Interviewer: The target is a trafficking protein particle complex subunit from Oomycota: MIYNLYIFNRAGACLLYEEWNRSSDAMTLSDAEEEKRLMFGLIFSLKEFLRKMAPTASTTSSQSLKTFKTDTYTCHHLETASGLRFILTSDNNTGDLQDVLQHLYGNLYVELVTKNPVHDAKSTKPIKCKLFRHSVRQYMESLPCFR

The starting design is a 67-residue minibinder: MNISAELKFYEKDGKESVRIIIRDDEGRILLVVPAEKPDGTPDDDGDEELNRIIIRAYKLYKRMKRR

The two are predicted to dock like this:
């Protein structure tokens, strides 16, 4: 079961947040913003901690954080060359989602957002492209592991 | 090298504790990091990033557990 999608830019601005398959409890705007801050901060701190563990002579591309797991959930992480971070959260029974993250980036974000002539790559504002948001939803709902 | 991190929250002597397990692509344990207390008290070894990881992961774990 897949719960959330986060897309962050390099600076930690949340460009997209989607929530699925959770209780119908109304999440306040304050609660959603806190989750975004905690998630970005967690992934950033993990990345920095792992960087410190690398020998100074080793290649920097040899350490890539792919998953972060707890007893109740798994975060699946993709960092792009431009410093975007795609994060999916799931239960611990969903399995590997790296191909899903690559599709969201390469087939949806690149094609529908980056290649859009009105796209501002420097924007820190949320992605408003309805086609992108709809395509993300359609793709995610088509996955066998979504529910 | 692809890295996976696992936070394990457990109870010992009536206190919640946390451990971080770092693994490679083959699932081999590369590192096991002893937990700090979830109350936000930092480890005196001076690793501020580790302390931030534990605090944020615990807060997210608590929120996810409610759902």
């Amino acid at each position: 079961m897949i719960y959330n999608l986060y897309i962050f830019n390099r600076a930690g601005a949340c460009l997209l947040y989607e929530e699925w398959n959770r209780s119908s409890d109304a999440m306040t705007l304050s609660d959603a913003e806190e989750e975004k801050r905690l998630m970005f901060g967690l992934i950033f701190s993990l990345k920095e901690f792992l960087r410190k563990m690398a020998p100074t002579a080793s290649t920097t591309s040899s350490q890539s954080l792919k998953t972060f797991k707890t007893d109740t959930y798994t975060c699946h992480h993709l960092e792009t060359a431009s410093g975007l971070r795609f994060i999916l959260t799931s239960d611990n029974n969903t399995g590997d989602l790296q191909d899903v993250l690559q599709h969201l980036y390469g087939n949806l974000y690149v094609e529908l957002v980056t290649k859009n002539p009105v796209h501002d790559a420097k924007s820190t504002k949320p992605i408003k492209c309805k086609l992108f948001r709809h395509s993300v939803r359609q793709y995610m709902e088509s996955l066998p592991c979504f529910r | 090298m692809n890295i996976s991190a696992e936070l394990k929250f457990y109870e010992k002597d009536g206190k919640e504790s946390v451990r971080i397990i770092i693994r490679d692509d083959e699932g081999r344990i590369l590192l096991v990091v002893p937990a700090e207390k979830p109350d936000g008290t930092p480890d005196d070894d001076g690793d501020e990033e580790l302390n931030r990881i534990i605090i944020r992961a615990y807060k997210l774990y608590k929120r996810m557990k409610r759902r």

Where do they meet?

Designer: The binder's first strand pairs with the target's strand around S64 to K69, while its helix lies against a largely hydrophobic target helix bearing L38, L42, L46 and F49. All structures and outcomes here are computed by comparing predicted interfaces, not measured.

Interviewer: The first round is M64Y, where the binder's helix rests on target Y73 and T89. Does it help or hurt?

Designer: It is predicted to help, and becomes the baseline. Tyrosine keeps both contacts, reaches target Y3 and R22, and hydrogen-bonds to target N4 and T89. A ring tipped with a hydroxyl probably suits this partly polar patch.

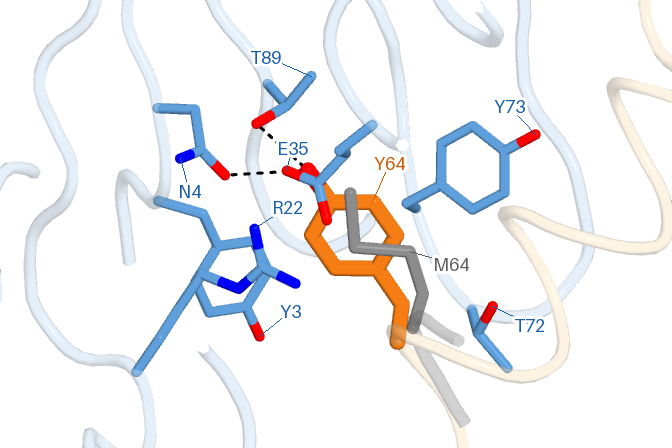
M64Y near target Y3, N4, Y73 and T89, with the old side chain gray, the new one orange and target residues blue. Only one of the repeated predictions is pictured each time, with dashes for its possible hydrogen bonds; a bond that most other predictions lack is treated as absent in the text.

Interviewer: Binder I3 touches target L50 and pairs with the target's strand. Suppose I say I3Y would impair recognition. True?

Designer: Not true; predicted recognition stays steady, so the baseline stands. Tyrosine adds target Q63, but binder A5 loses target L46, perhaps cancelling any gain.

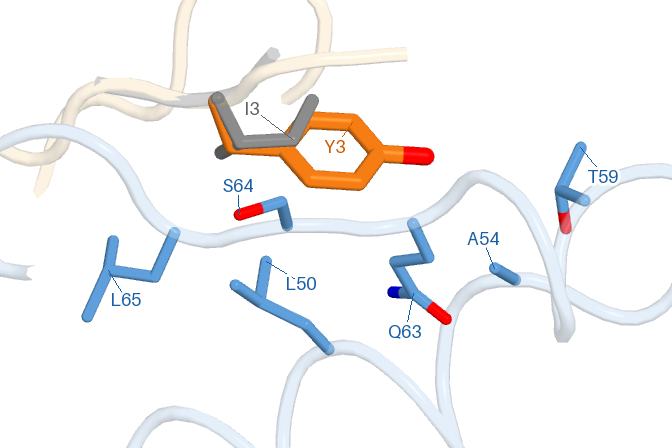
I3Y beside target L50 and Q63.

Interviewer: Binder M1 forms backbone hydrogen bonds with target S62 and S64. Would M1Y be preferred over the baseline?

Designer: No; neither is predicted to bind better. Tyrosine keeps those bonds and adds one to target Q63, apparently worth little at the chain's end.

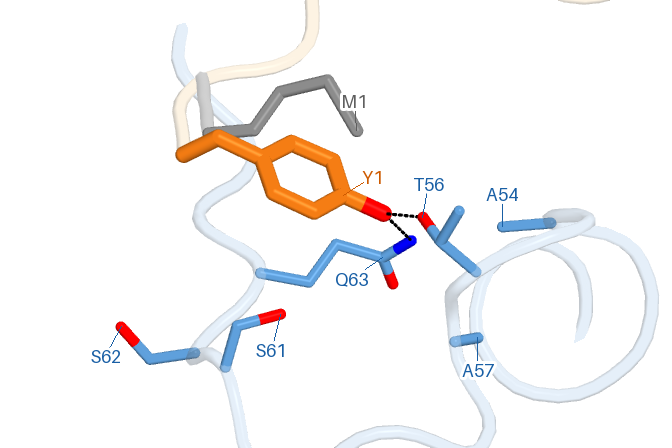
M1Y near target S62 and Q63.

Interviewer: Binder V33 lies against target F49. Does V33G disrupt association?

Designer: No, modelled association is unaffected, and the baseline stays. Glycine loses the contact, but binder I20 now meets that ring and may compensate.

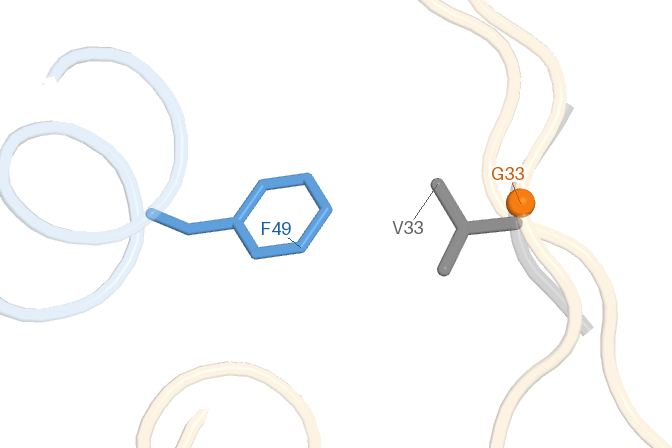
V33G with target F49.

Interviewer: Binder N2 leans on target K66. What does N2T do to affinity?

Designer: Nothing meaningful in the prediction, so it is dropped. Threonine only grazes target S64 and K66, suggesting the original contact matters little.

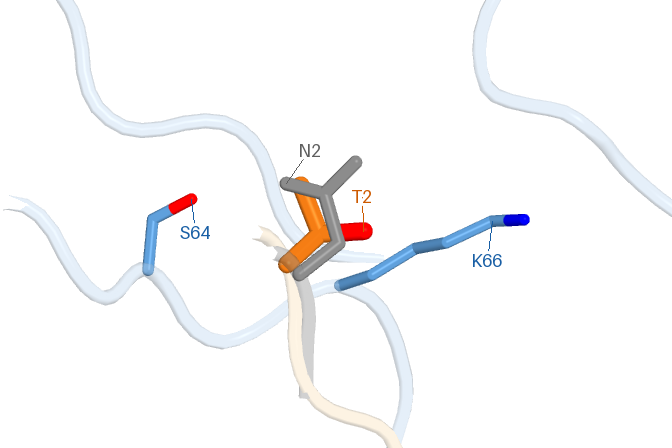
N2T near target S64 and K66.

Interviewer: Binder L7 packs against target F68 and bonds to K69 through the backbone. Is L7T favourable for binding?

Designer: No, it is predicted to be unfavourable. Both contacts persist, so their loss cannot explain it. The smaller, more polar threonine may simply cover the aromatic ring less well.

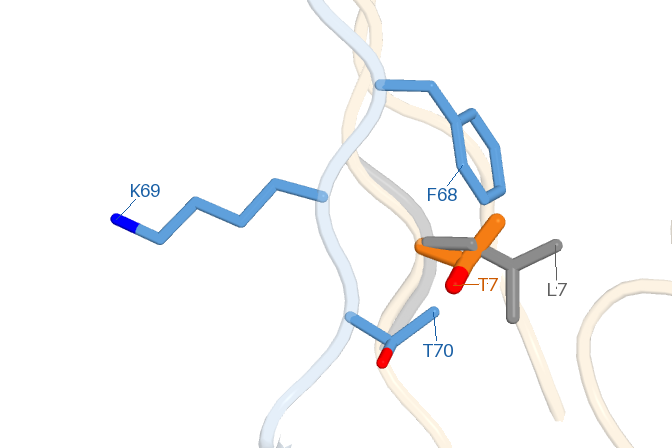
L7T beside target F68 and K69.

Interviewer: Now I53Q with R56I. Binder I53 sits among target L42, S45, L46, F49 and F68, and binder R56 lies along target L38, G41 and L42. Help or hurt?

Designer: The pair hurts predicted binding badly. Glutamine retains only target S45, and the new isoleucine only L38. Much of the hydrophobic packing between the helices disappears, a likely cause, though this round cannot divide the blame.

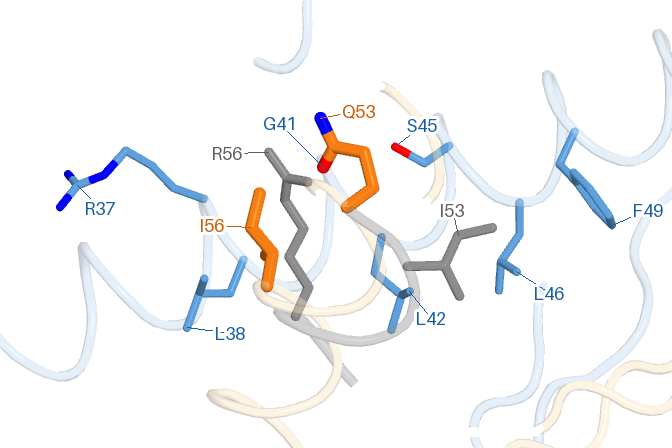
I53Q and R56I facing target L38, L42, S45, L46 and F49.

Interviewer: Binder A5 touches target L46, with backbone bonds to T67 and K69. A5V would impair recognition: true?

Designer: Not true; recognition is expected to improve, and A5V joins M64Y in the baseline. Valine keeps those contacts and reaches target F68. Its branched side chain suits a strand and probably fills hydrophobic space that alanine leaves empty.

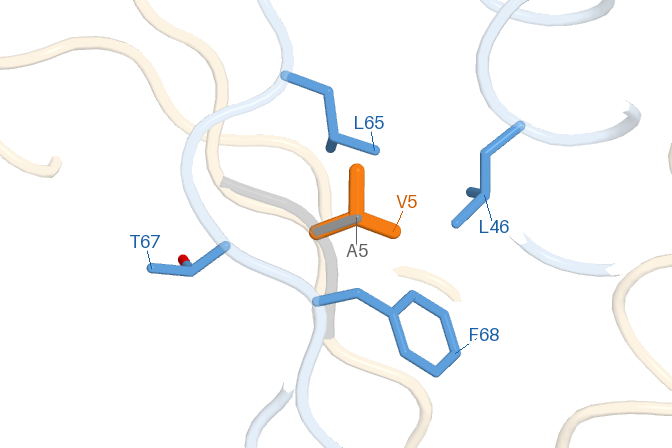
A5V near target L46 and F68.

Interviewer: Binder Y61 touches target T72 and bonds to it through its backbone. Would Y61H be preferred?

Designer: No; the two are predicted to bind alike, so tyrosine stays. Histidine adds another hydrogen bond to target T72, which may merely replace one with water.

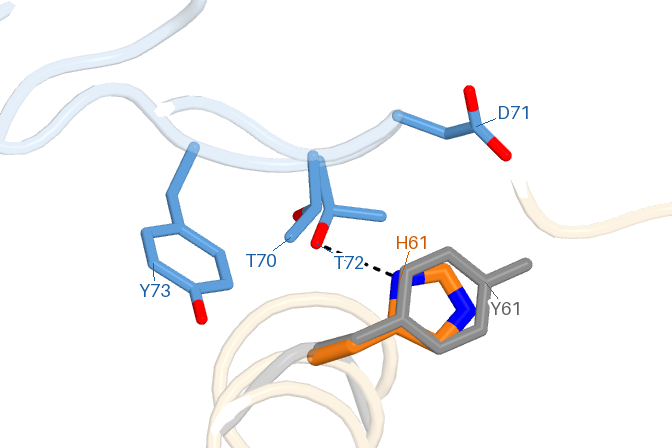
Y61H beside target T72.

Interviewer: Binder I53 currently contacts target L42, S45, L46 and F49. Does I53E disrupt association?

Designer: Yes, severely, in the model. Glutamate hydrogen-bonds to target S45 but loses both leucines and the phenylalanine. Like glutamine earlier, a polar side chain seems unable to serve this greasy patch, and this time the mutation acts alone.

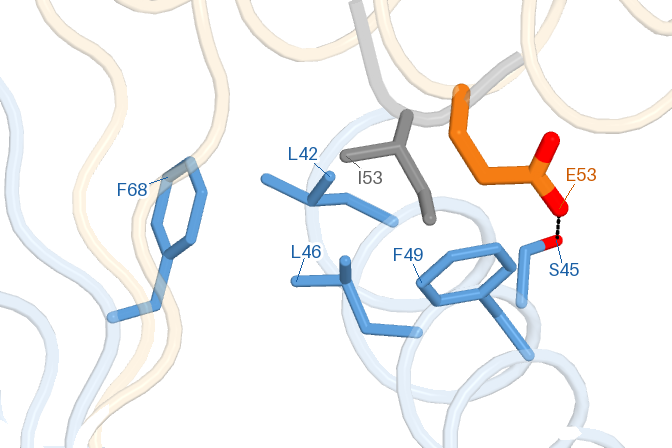
I53E facing target L42, S45, L46 and F49.

Interviewer: Next, I3Y with G46Q. Binder I3 now touches target L50 and Q63, while binder G46, in a loop, has no lasting target contact. What happens to affinity?

Designer: Predicted affinity rises, and both enter the baseline. Tyrosine keeps isoleucine's contacts, and glutamine makes no lasting ones. Elsewhere, binder V5 gains target L50 and L65, and binder R63 forms a salt bridge with target E34. The strand may sit more snugly, or the loop may stiffen. I3Y alone was neutral, but before A5V, so neither mutation can take sole credit.

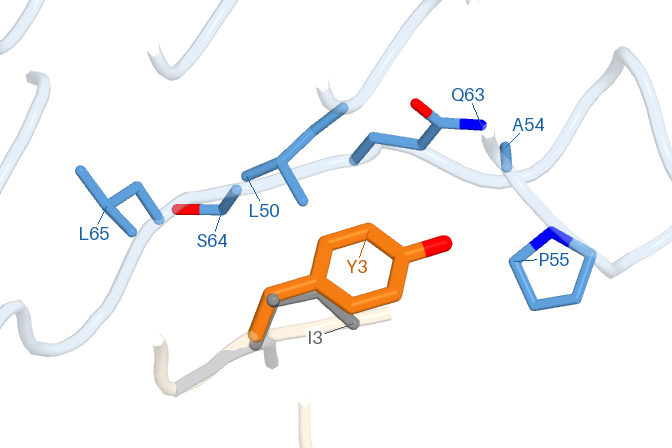
I3Y near target L50, Q63 and L65.

Interviewer: Binder K59 rests on target L38, and binder Y61 on target T72. Is K59E with Y61H favourable?

Designer: It is predicted to be neutral, and neither is kept. Histidine again adds a bond to target T72. Glutamate still touches target L38, plausibly through its carbon stem, which either charge can offer.

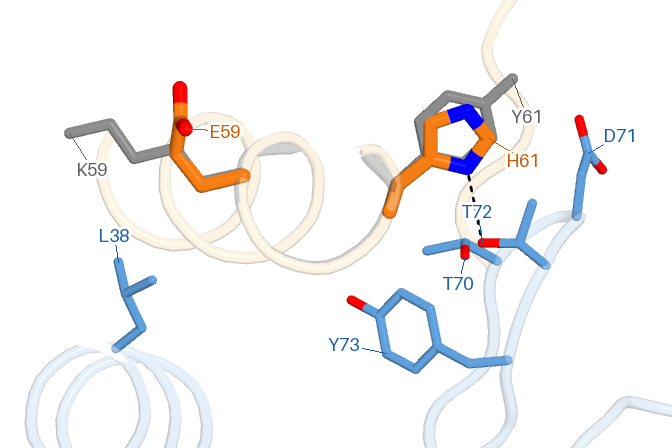
K59E and Y61H with target L38 and T72.

Interviewer: Back to binder M1 and its backbone bonds to target S62 and S64. Does M1W help or hurt?

Designer: It hurts predicted binding. Tryptophan keeps the bonds and touches target S58, while binder R63 loses its salt bridge to target E34. These contacts give no clear explanation, and bulk alone is doubtful, since tyrosine was tolerated.

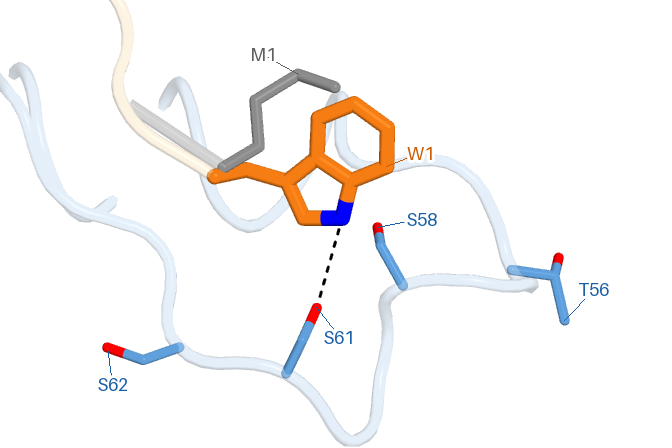
M1W near target S58 and S62.

Interviewer: Binder R56 runs along target L38, G41 and L42. R56Y would impair recognition: true?

Designer: Not true; modelled recognition holds steady, and arginine stays. Tyrosine covers the same residues, suggesting that reach matters here more than charge.

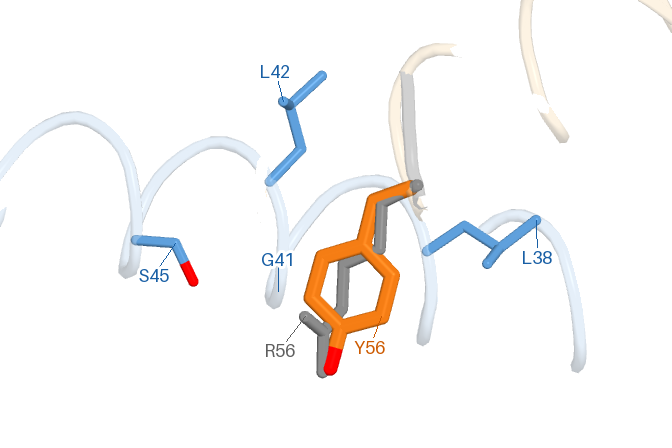
R56Y along target L38, G41 and L42.

Interviewer: Take M1R with I20L. Binder M1 has its backbone pairing, and binder I20 has no consistent target contact. Would this variant be preferred?

Designer: No; neither is expected to bind better, so the baseline holds. Arginine preserves the pairing, and leucine just brushes target F49, probably too little to matter. The salt bridge to target E34 vanishes here too, so its loss is a poor explanation for M1W.

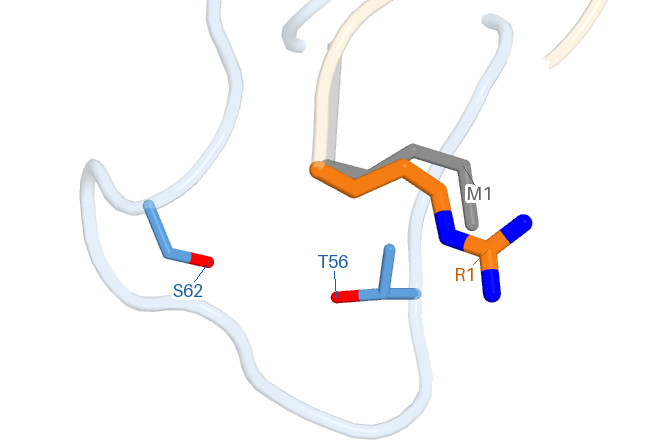
M1R near target T56 and S62.

Interviewer: Binder N2 now only skims target S64 and K66. Does N2E disrupt association?

Designer: No, predicted association is unaffected, and asparagine stays. Glutamate settles against target K66 without forming a salt bridge. As with threonine, the side chain here seems to count for little.

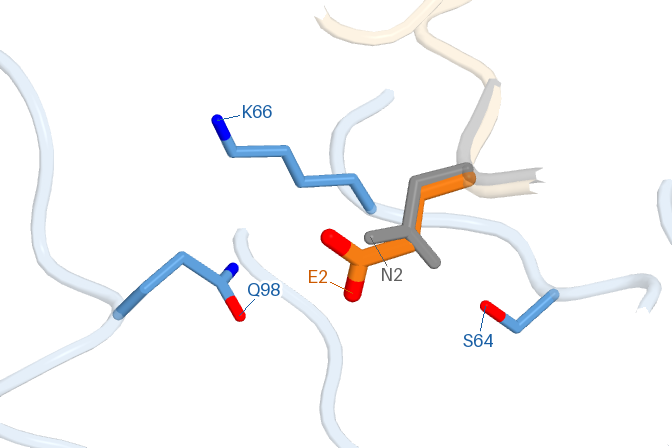
N2E near target S64 and K66.

Interviewer: Binder Y3 contacts target L50 and Q63 and pairs with the target's strand. What does Y3F do to affinity?

Designer: Computed affinity holds steady, so tyrosine remains. Phenylalanine makes the same contacts, implying that the hydroxyl is dispensable.

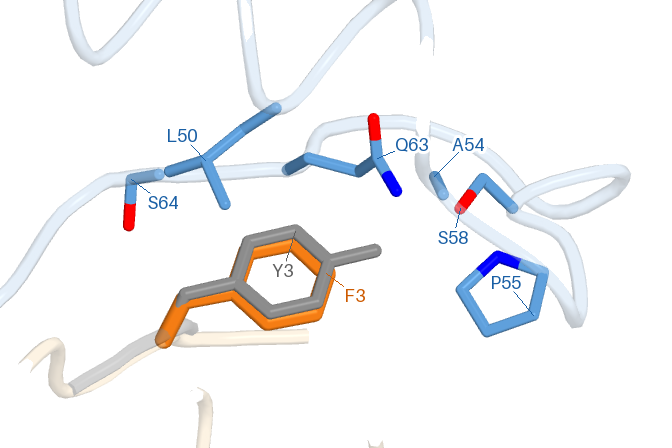
Y3F beside target L50 and Q63.

Interviewer: Which design comes out best overall?

Designer: The one carrying I3Y, A5V, G46Q and M64Y. Its modelled interface is confident, and it is predicted to bind far better than the start. Its sequence is: MNYSVELKFYEKDGKESVRIIIRDDEGRILLVVPAEKPDGTPDDDQDEELNRIIIRAYKLYKRYKRR

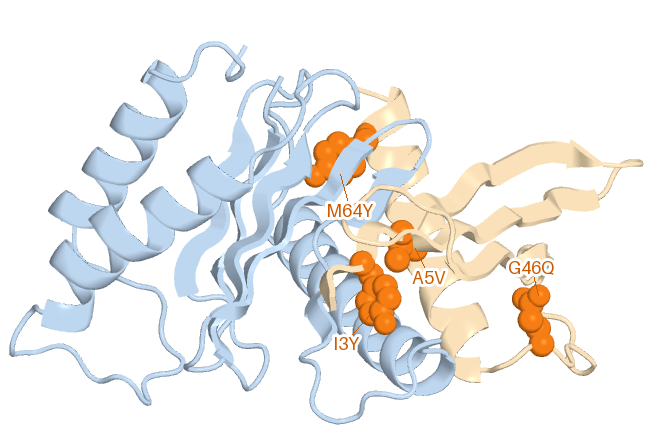
The final complex, with the target pale blue, the binder pale orange and side chains that differ from the start as orange spheres.

Interviewer: So what does this target want from a binder?

Designer: The predictions favour a paired strand and a helix that together cover the target's hydrophobic patch. On the binder's strand, that means valine at 5 against target L46 and F68, leucine at 7 against F68, and a sizeable hydrophobic or aromatic residue at 3 against L50. On the binder's helix, they favour isoleucine at 53 against target L46 and F49, a side chain at 56 that reaches target L38 through L42, and tyrosine at 64 bonding to target N4 and T89. Glutamine at binder position 46 is favoured only as part of its pair with Y3.

Binder positions 2, 33, 59 and 61 tolerate the changes tried, and extra hydrogen bonds from 1 or 61 bring no predicted gain. The predictions argue against tryptophan at 1, threonine at 7 and, above all, a polar or charged residue at 53.